The target is the periplasmic divalent cation tolerance protein of Myceligenerans xiligouense.

Target sequence: MEGRADPGLVQVTSMFDDEAAALELAEGAVQARLAASAQVEGPITSVYRLEGEIHREREWRLVLKTRPALVDHLVLHVRALHTCDVPEIIVTPIVGAGIEYAAWATGGHDEPTRRTARSPGALS

Starting nanobody sequence: QVQLQESGGGLVQPGGSLRLSCAASGSISKDYLMGWYRQAPGKQREPVAISITETNLLYAEPVKGRFTISRDNAQNKVYLQMNSLKPEDTAVYYCWLYDHDKDRESWGQGTQVTVSS

Folding the sequences together gives this model.
């Protein structure tokens, strides 16, 4: 089961009603080295019950990958930019990842070999 | 191995102030986070304030505007100025350090803060 060993990573997700806010937080978390990577996906339709009513809202999902030791700080960072009193912030274990990706995400963020394997122009 | 030592805890009346101090010794890379956690009786340990850099600071919502974190990188010290203390701030406060280069956390032994009449 090599390549599926505990990668030392977790996923943190949160939902935003504004794409620019999600992007700002994604960039800030990566710049502060609180997350190895961030993705903003959307728009998506969120459906939920609030005060007895079914709501349908357009939202953006922020997805962050980080070390377990940094989760609390990453959550503080996310909460600082949220406007609601009880934001959705979920921490999910990552039970496996490719060995090279996990190595990059846990300690080699600036290692050129992993980043240079991406398509030309993606990062420069 | 990094060793952390807190000081400055004690008993204080509501509305009062305390200043916590934490000194780090041992082998530390130049790229690290420092901060404060707290644990109240019967609750999980929670982050209070984190210094990413001397100017990039994060605070838990219950303490924003009342607590101020600062750090002295030359001496590897971090401080927590706690103003307008409330009984709900009663907890053991722990100094915390994360070394990015070594991917290692370090914890102090804690200092008690008690806010009561």
């Amino acid at each position: 089961m090599e390549g599926r060993a505990d990668p030392g990573l977790v996923q943190v997700t949160s939902m935003f009603d504004d794409e620019a806010a999600a992007l700002e937080l994604a960039e800030g978390a990566v710049q502060a080295r609180l997350a190895a990577s961030a993705q903003v996906e959307g728009p998506i339709t969120s459906v939920y019950r609030l005060e007895g009513e079914i709501h349908r809202e357009r939202e953006w999902r922020l997805v962050l990958k980080t070390r377990p030791a940094l989760v609390d700080h990453l959550v503080l960072h996310v909460r600082a930019l949220h406007t609601c009193d009880v934001p959705e912030i979920i921490v999910t274990p990552i039970v496996g990842a490719g060995i090279e990706y996990a190595a990059w995400a846990t300690g080699g963020h600036d290692e050129p070999t992993r980043r240079t394997a991406r398509s030309p122009g993606a990062l420069s | 191995q990094v060793q952390l030592q807190e000081s400055g805890g004690g008993l204080v009346q509501p509305g009062g102030s305390l200043r916590l101090s934490c000194a780090a010794s041992g082998s530390i890379s130049k790229d690290y986070l420092m901060g404060w956690y707290r644990q109240a009786p019967g609750k999980q340990r929670e982050p209070v304030a984190i210094s990413i850099t001397e100017t990039n600071l994060l605070y838990a919502e219950p303490v924003k505007g009342r607590f101020t974190i600062s750090r002295d990188n030359a001496q590897n010290k971090v401080y927590l100025q706690m103003n307008s203390l409330k009984p709900e701030d009663t907890a053991v406060y722990y100094c915390w350090l994360y070394d990015h280069d070594k991917d290692r956390e370090s914890w102090g032994q804690g200092t008690q803060v008690t806010v009561s009449s």

All structures and effects on binding here are computed predictions, not measurements.

Problem: The binder's Ile50 rests against target His73, and its Leu58 against target His77. Mutating isoleucine 50 to lysine and leucine 58 to valine would impair recognition. True?

Solution: True, predicted recognition is impaired. The mutant has no reliable pose, so its contacts are unknown, but added charge and a shorter side chain may spoil the packing.

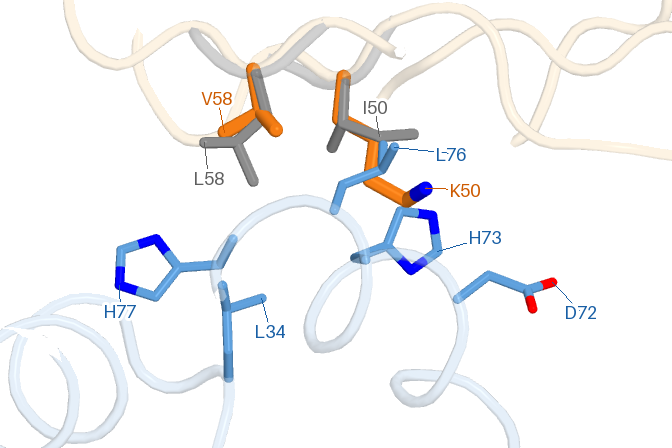
Isoleucine 50 to lysine and leucine 58 to valine, overlaid on the earlier pose near target His73 and His77, with old side chains gray, new ones orange and target residues blue. The close-ups each come from a single predicted structure, whose polar contacts are dashed; the text goes by what most predictions agree on, which may be fewer bonds.

Problem: The binder's Leu58 touches target His77, and its Asp103 forms a salt bridge with target Arg67. Would leucine 58 to phenylalanine with aspartate 103 to glutamate likely compromise the binder's hold?

Solution: Yes, the predicted hold is far weaker. No dependable pose emerges; either larger side chain might overfill its site.

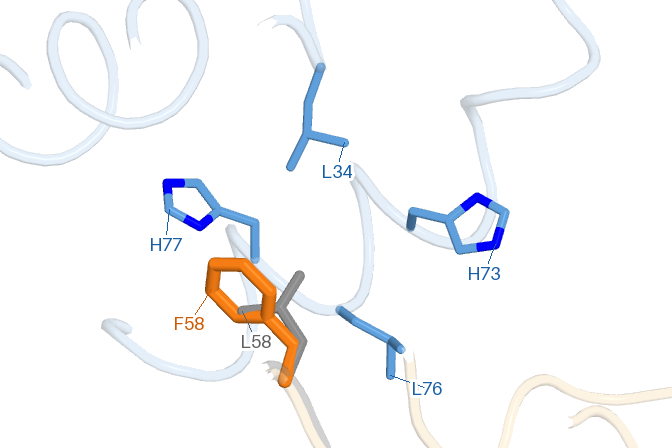
Leucine 58 to phenylalanine, overlaid on the earlier pose near target Leu76 and His77.

Problem: The binder's Asp31 pairs with target Arg33, its Ile52 meets target Ala32 and Leu34, and its Asn56 grazes that alanine. Would aspartate 31 to glutamate, isoleucine 52 to phenylalanine and asparagine 56 to leucine disrupt binding?

Solution: Yes, modelled binding suffers. The mutant cannot be placed with confidence, leaving the cause open.

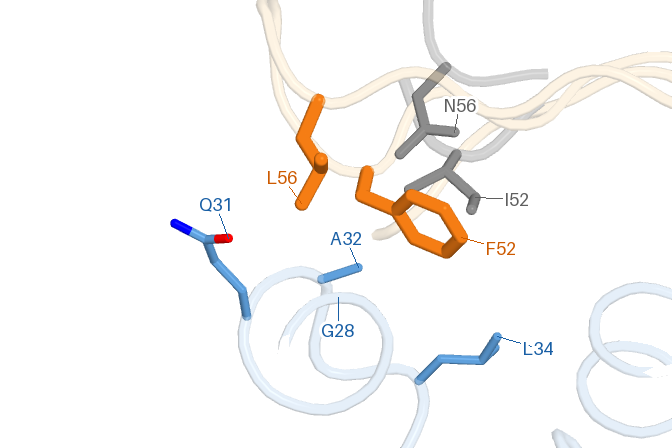
Isoleucine 52 to phenylalanine and asparagine 56 to leucine, near target Ala32 and Leu34.

Problem: The binder's Asp31 pairs with target Arg33, its Tyr98 lies against target Ala69 and Leu70, and its Glu105 brushes that alanine. Suppose aspartate 31 to lysine, tyrosine 98 to threonine and glutamate 105 to aspartate were present. Would this be a poorer binder?

Solution: Yes, a far poorer one in prediction, with no trustworthy pose. Lysine may repel the arginine, and threonine lacks the ring's packing surface.

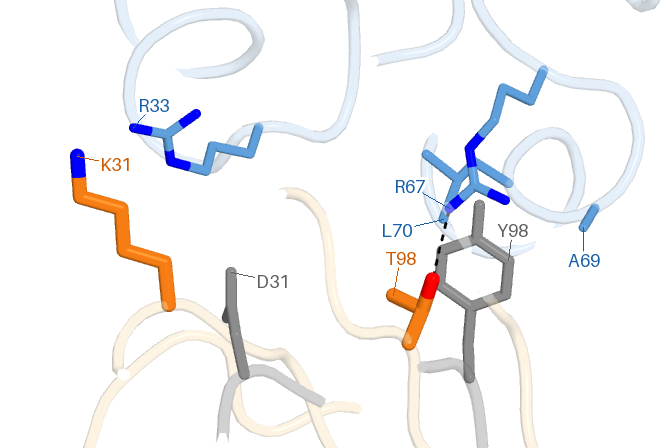
Aspartate 31 to lysine and tyrosine 98 to threonine, near target Arg33, Ala69 and Leu70.

Problem: The binder's Asn56 skims target Ala32, and its His100 leans on target Arg33. Is asparagine 56 to arginine with histidine 100 to glutamate an upgrade?

Solution: No, a large predicted downgrade, so the starting design remains the running best. The pose is uncertain, but position 100 may need packing surface more than negative charge.

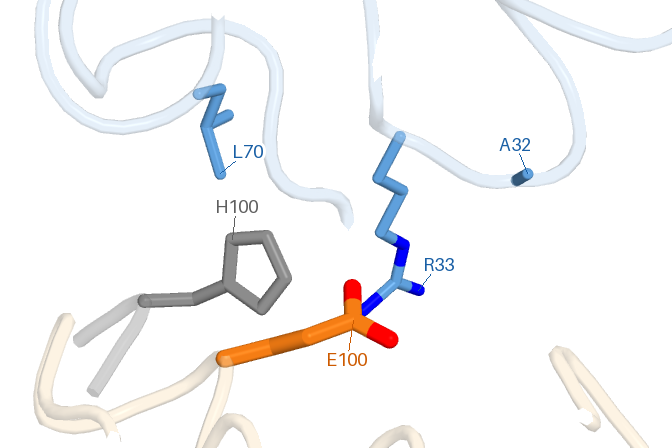
Histidine 100 to glutamate, near target Arg33.

Problem: The binder's Trp96 contacts target His73 and its His100 target Arg33, while its Asp99 has no steady partner. Tryptophan 96 to glutamine, aspartate 99 to leucine and histidine 100 to leucine would impair recognition. True?

Solution: Not true; predicted recognition improves greatly, and this mutant becomes the running best. Gln96 hydrogen-bonds to target His73, Leu100 rests on target Arg33, and Leu99 stays unpartnered. The binder's Leu33 gains target His73, its Ile50 gains target Leu76, and its Asp101 bridges to target Arg33, although its Tyr37 loses hydrogen bonds to target Asp72 and His73. A smaller, polar residue at 96 may let neighbors settle closer, but no mutation earns sole credit.

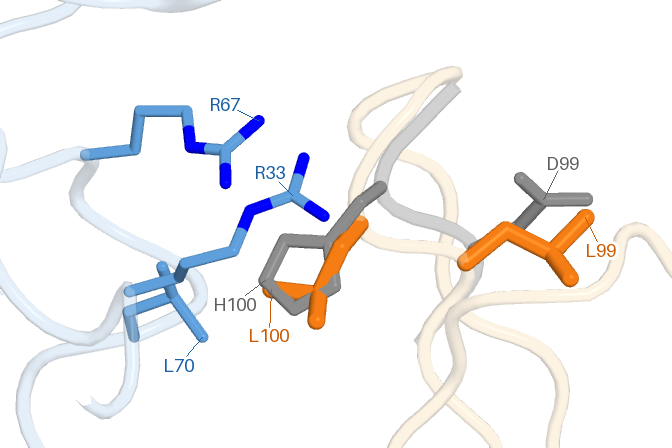
Aspartate 99 to leucine and histidine 100 to leucine, near target Arg33 and Leu70.

Problem: The binder's Asp101 now pairs with target Arg33, while its Lys102 makes no lasting contact. Would aspartate 101 to tryptophan with lysine 102 to serine likely compromise the hold?

Solution: Yes, the computed hold weakens sharply. Trp101 lies against target Arg33 and His109 without the salt bridge, and Ser102 finds no partner. Position 101 may prefer a short side chain.

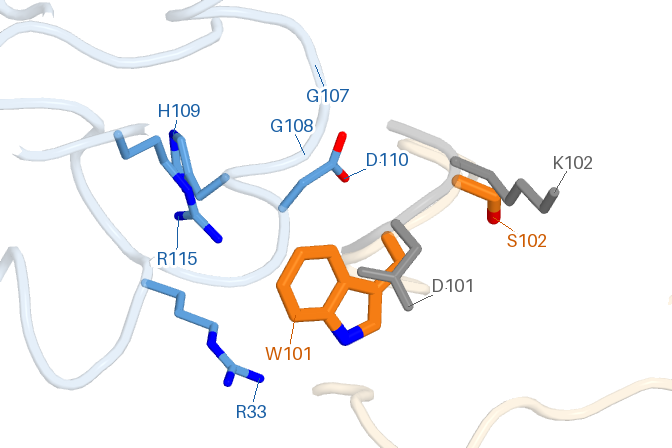
Aspartate 101 to tryptophan and lysine 102 to serine, near target Arg33 and His109.

Problem: The binder's Asp31 bridges to target Arg33, and its Glu105 grazes target Ala69. Would aspartate 31 to tryptophan with glutamate 105 to valine disrupt binding?

Solution: No, predicted binding looks undisturbed, and the running best is unchanged. Trp31 packs against target Arg33 and hydrogen-bonds to target Asp110, while Val105 remains peripheral. The new contacts may offset salt bridges lost at binder positions 31 and 101.

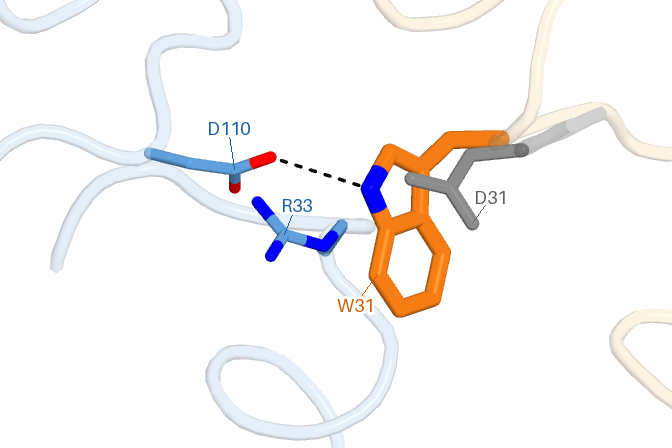
Aspartate 31 to tryptophan, near target Arg33 and Asp110.

Problem: The binder's Tyr98 hydrogen-bonds to target Arg67 and covers target Ala69 and Leu70; its Lys102 is unpartnered. Suppose tyrosine 98 to tryptophan and lysine 102 to leucine were present. Would this be a poorer binder?

Solution: Yes, it is predicted to be much poorer. No convincing pose results. Both mutants replacing Tyr98 fare badly, suggesting that its size and hydroxyl suit this site, though neither isolates it.

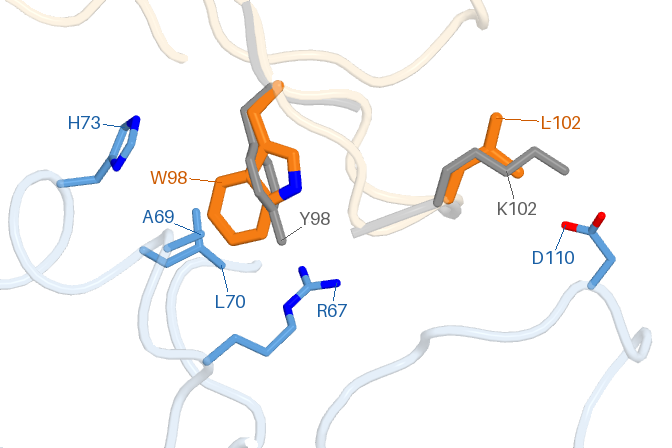
Tyrosine 98 to tryptophan and lysine 102 to leucine, overlaid on the earlier pose near target Arg67, Ala69 and Leu70.

Problem: The binder's Gln96 hydrogen-bonds to target His73, and its Asp103 pairs with target Arg67. Is glutamine 96 to tryptophan with aspartate 103 to asparagine an upgrade?

Solution: No, a steep modelled downgrade. Trp96 meets target Leu70 and His73 without the hydrogen bond, and neutral Asn103 touches target Arg67 without the salt bridge. The contacts gained earlier by binder Leu33, Ile50 and Asp101 also vanish. Restored bulk, lost charge or both could be responsible.

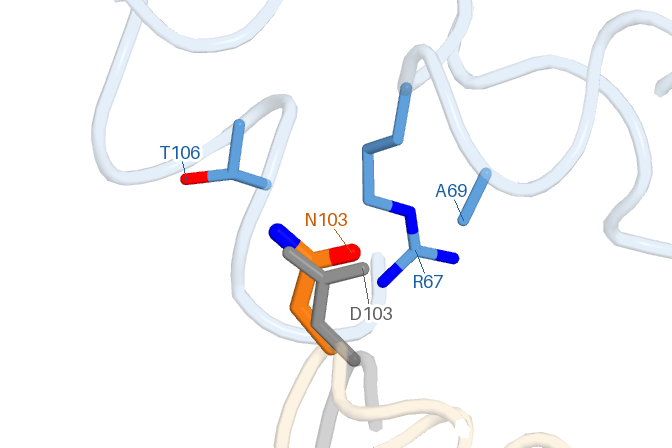
Aspartate 103 to asparagine, near target Arg67.

Problem: The binder's Ile50 touches target His73 and Leu76, and its Asp101 bridges to target Arg33. Isoleucine 50 to leucine with aspartate 101 to tyrosine would impair recognition. True?

Solution: True, recognition is expected to decline. Leu50 additionally reaches target Asp72, while Tyr101 hydrogen-bonds to target Arg33 and touches target Asp110. However, binder Gln96 loses its hydrogen bond. That loss, or the bulk at 101, may outweigh the gains.

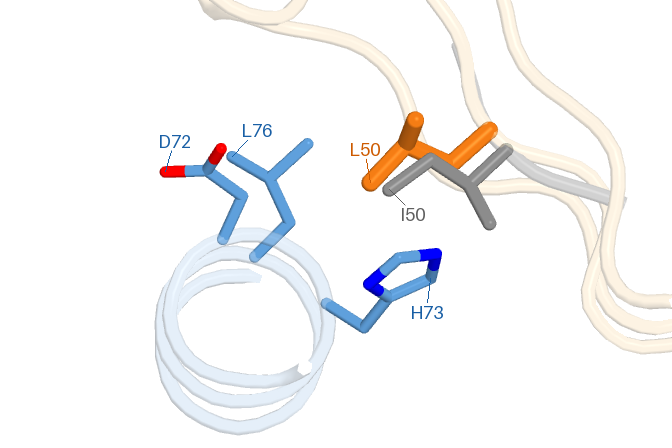
Isoleucine 50 to leucine, near target Asp72, His73 and Leu76.

Problem: The binder's Leu33 rests on target His73, and its Glu105 brushes target Ala69. Would leucine 33 to isoleucine with glutamate 105 to valine likely compromise the hold?

Solution: Unlikely; the predicted hold tightens, making this the running best. Ile33 only skims target Leu34, Leu70 and His73, and Val105 target Ala69. Binder Tyr37 regains its hydrogen bond to target Asp72, but some packing elsewhere disappears. The contacts do not clearly explain the gain.

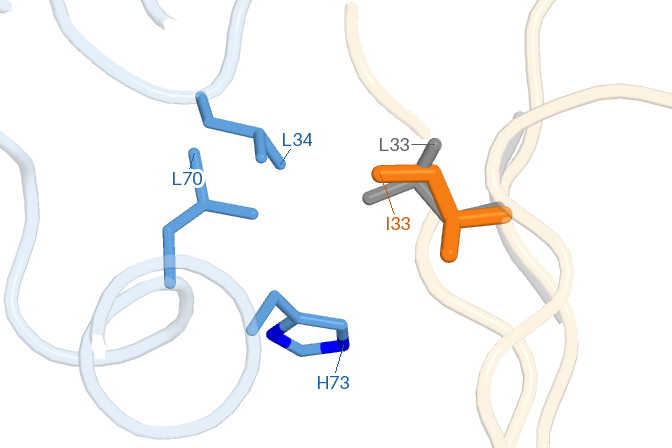
Leucine 33 to isoleucine, near target Leu34, Leu70 and His73.

Problem: The binder's Asp31 pairs with target Arg33, and its Leu58 lies against target Leu76 and His77. Would aspartate 31 to leucine with leucine 58 to glutamine disrupt binding?

Solution: Yes, computed binding is severely disrupted. Both positions keep their neighbors, but target Arg33 loses its salt bridges to binder positions 31 and 101. The Trp31 mutant tolerates that loss, so the trouble may be leucine's inability to supply a compensating hydrogen bond, or polar glutamine beside target Leu76.

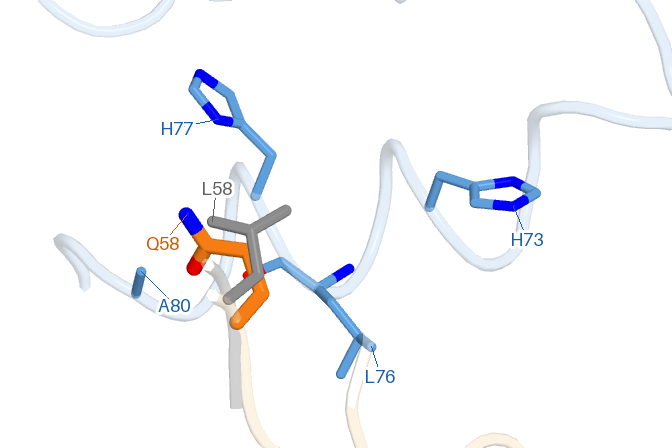
Leucine 58 to glutamine, near target Leu76 and His77.

Problem: The binder's Ile52 touches target Leu34, while its Asp101 and Asp103 pair with target Arg33 and Arg67, respectively. Suppose isoleucine 52 to methionine, aspartate 101 to glutamate and aspartate 103 to glutamate were present. Would this be a poorer binder?

Solution: Yes, a far poorer one is predicted, and its pose is unresolved. Charge is conserved, so side-chain length or shape may be at fault.

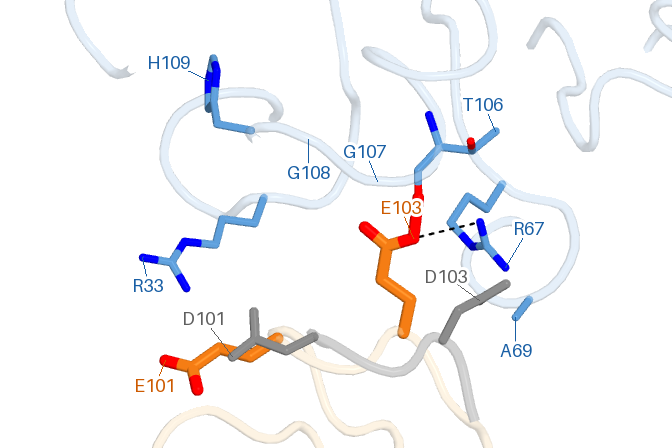
Aspartate 101 to glutamate and aspartate 103 to glutamate, near target Arg33 and Arg67.

Problem: The binder's Ile50 contacts target His73, and its Leu100 target Arg33. Is isoleucine 50 to phenylalanine with leucine 100 to phenylalanine an upgrade?

Solution: Yes, a predicted upgrade and the new running best. Phe50 spans target Asp72, His73 and Leu76, and Phe100 lies on target Arg33. Binder Ile33 and Ile52 close onto target His73, although binder Asp101 loses its salt bridge. Broader aromatic surfaces plausibly help, with neither ring tested alone.

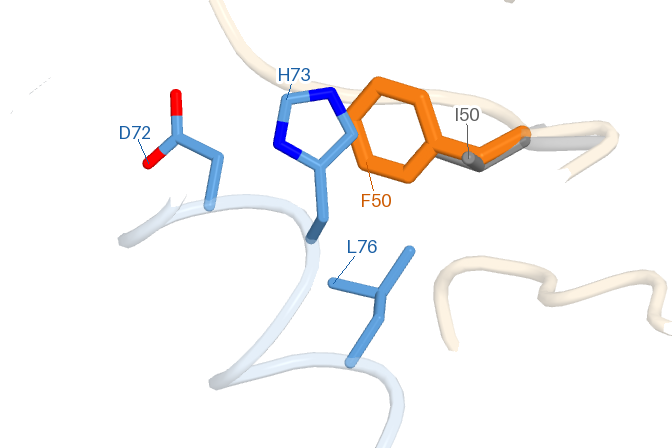
Isoleucine 50 to phenylalanine, near target Asp72, His73 and Leu76.

This mutant is the best overall, predicted to bind far better than the start. It carries leucine 33 to isoleucine, isoleucine 50 to phenylalanine, tryptophan 96 to glutamine, aspartate 99 to leucine, histidine 100 to phenylalanine and glutamate 105 to valine, numbered sequentially along the chain rather than by an antibody scheme.

Final sequence: QVQLQESGGGLVQPGGSLRLSCAASGSISKDYIMGWYRQAPGKQREPVAFSITETNLLYAEPVKGRFTISRDNAQNKVYLQMNSLKPEDTAVYYCQLYLFDKDRVSWGQGTQVTVSS

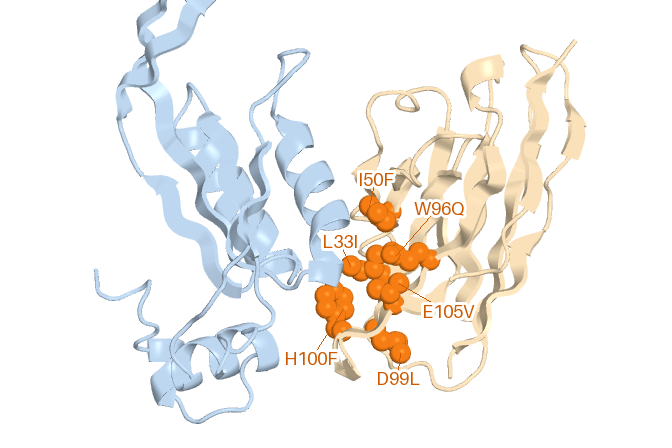
The final complex, with the target pale blue, the binder pale orange and side chains that differ from the start as orange spheres.

The predictions favor nonpolar packing along the target helix bearing Asp72, His73, Leu76 and His77, supplied by binder Ile33, Pro47, Phe50, Ile52 and Leu58. Hydrogen bonds complete this patch, from binder Gln96 to target His73 and from binder Tyr37 to target Asp72. They also favor a tyrosine at binder position 98 over target Ala69 and Leu70. The target's arginines suit short acidic partners, binder Asp31 for Arg33 and binder Asp103 for Arg67, with leucine or phenylalanine at binder position 100 covering the former.

The predictions disfavor mutants with lysine at binder position 31 or 50, glutamate at 100, tryptophan restored at 96, or replacements for Leu58, Tyr98, Asp101 or Asp103, even conservative ones. Because every mutant combines mutations, these preferences for single positions remain inferences.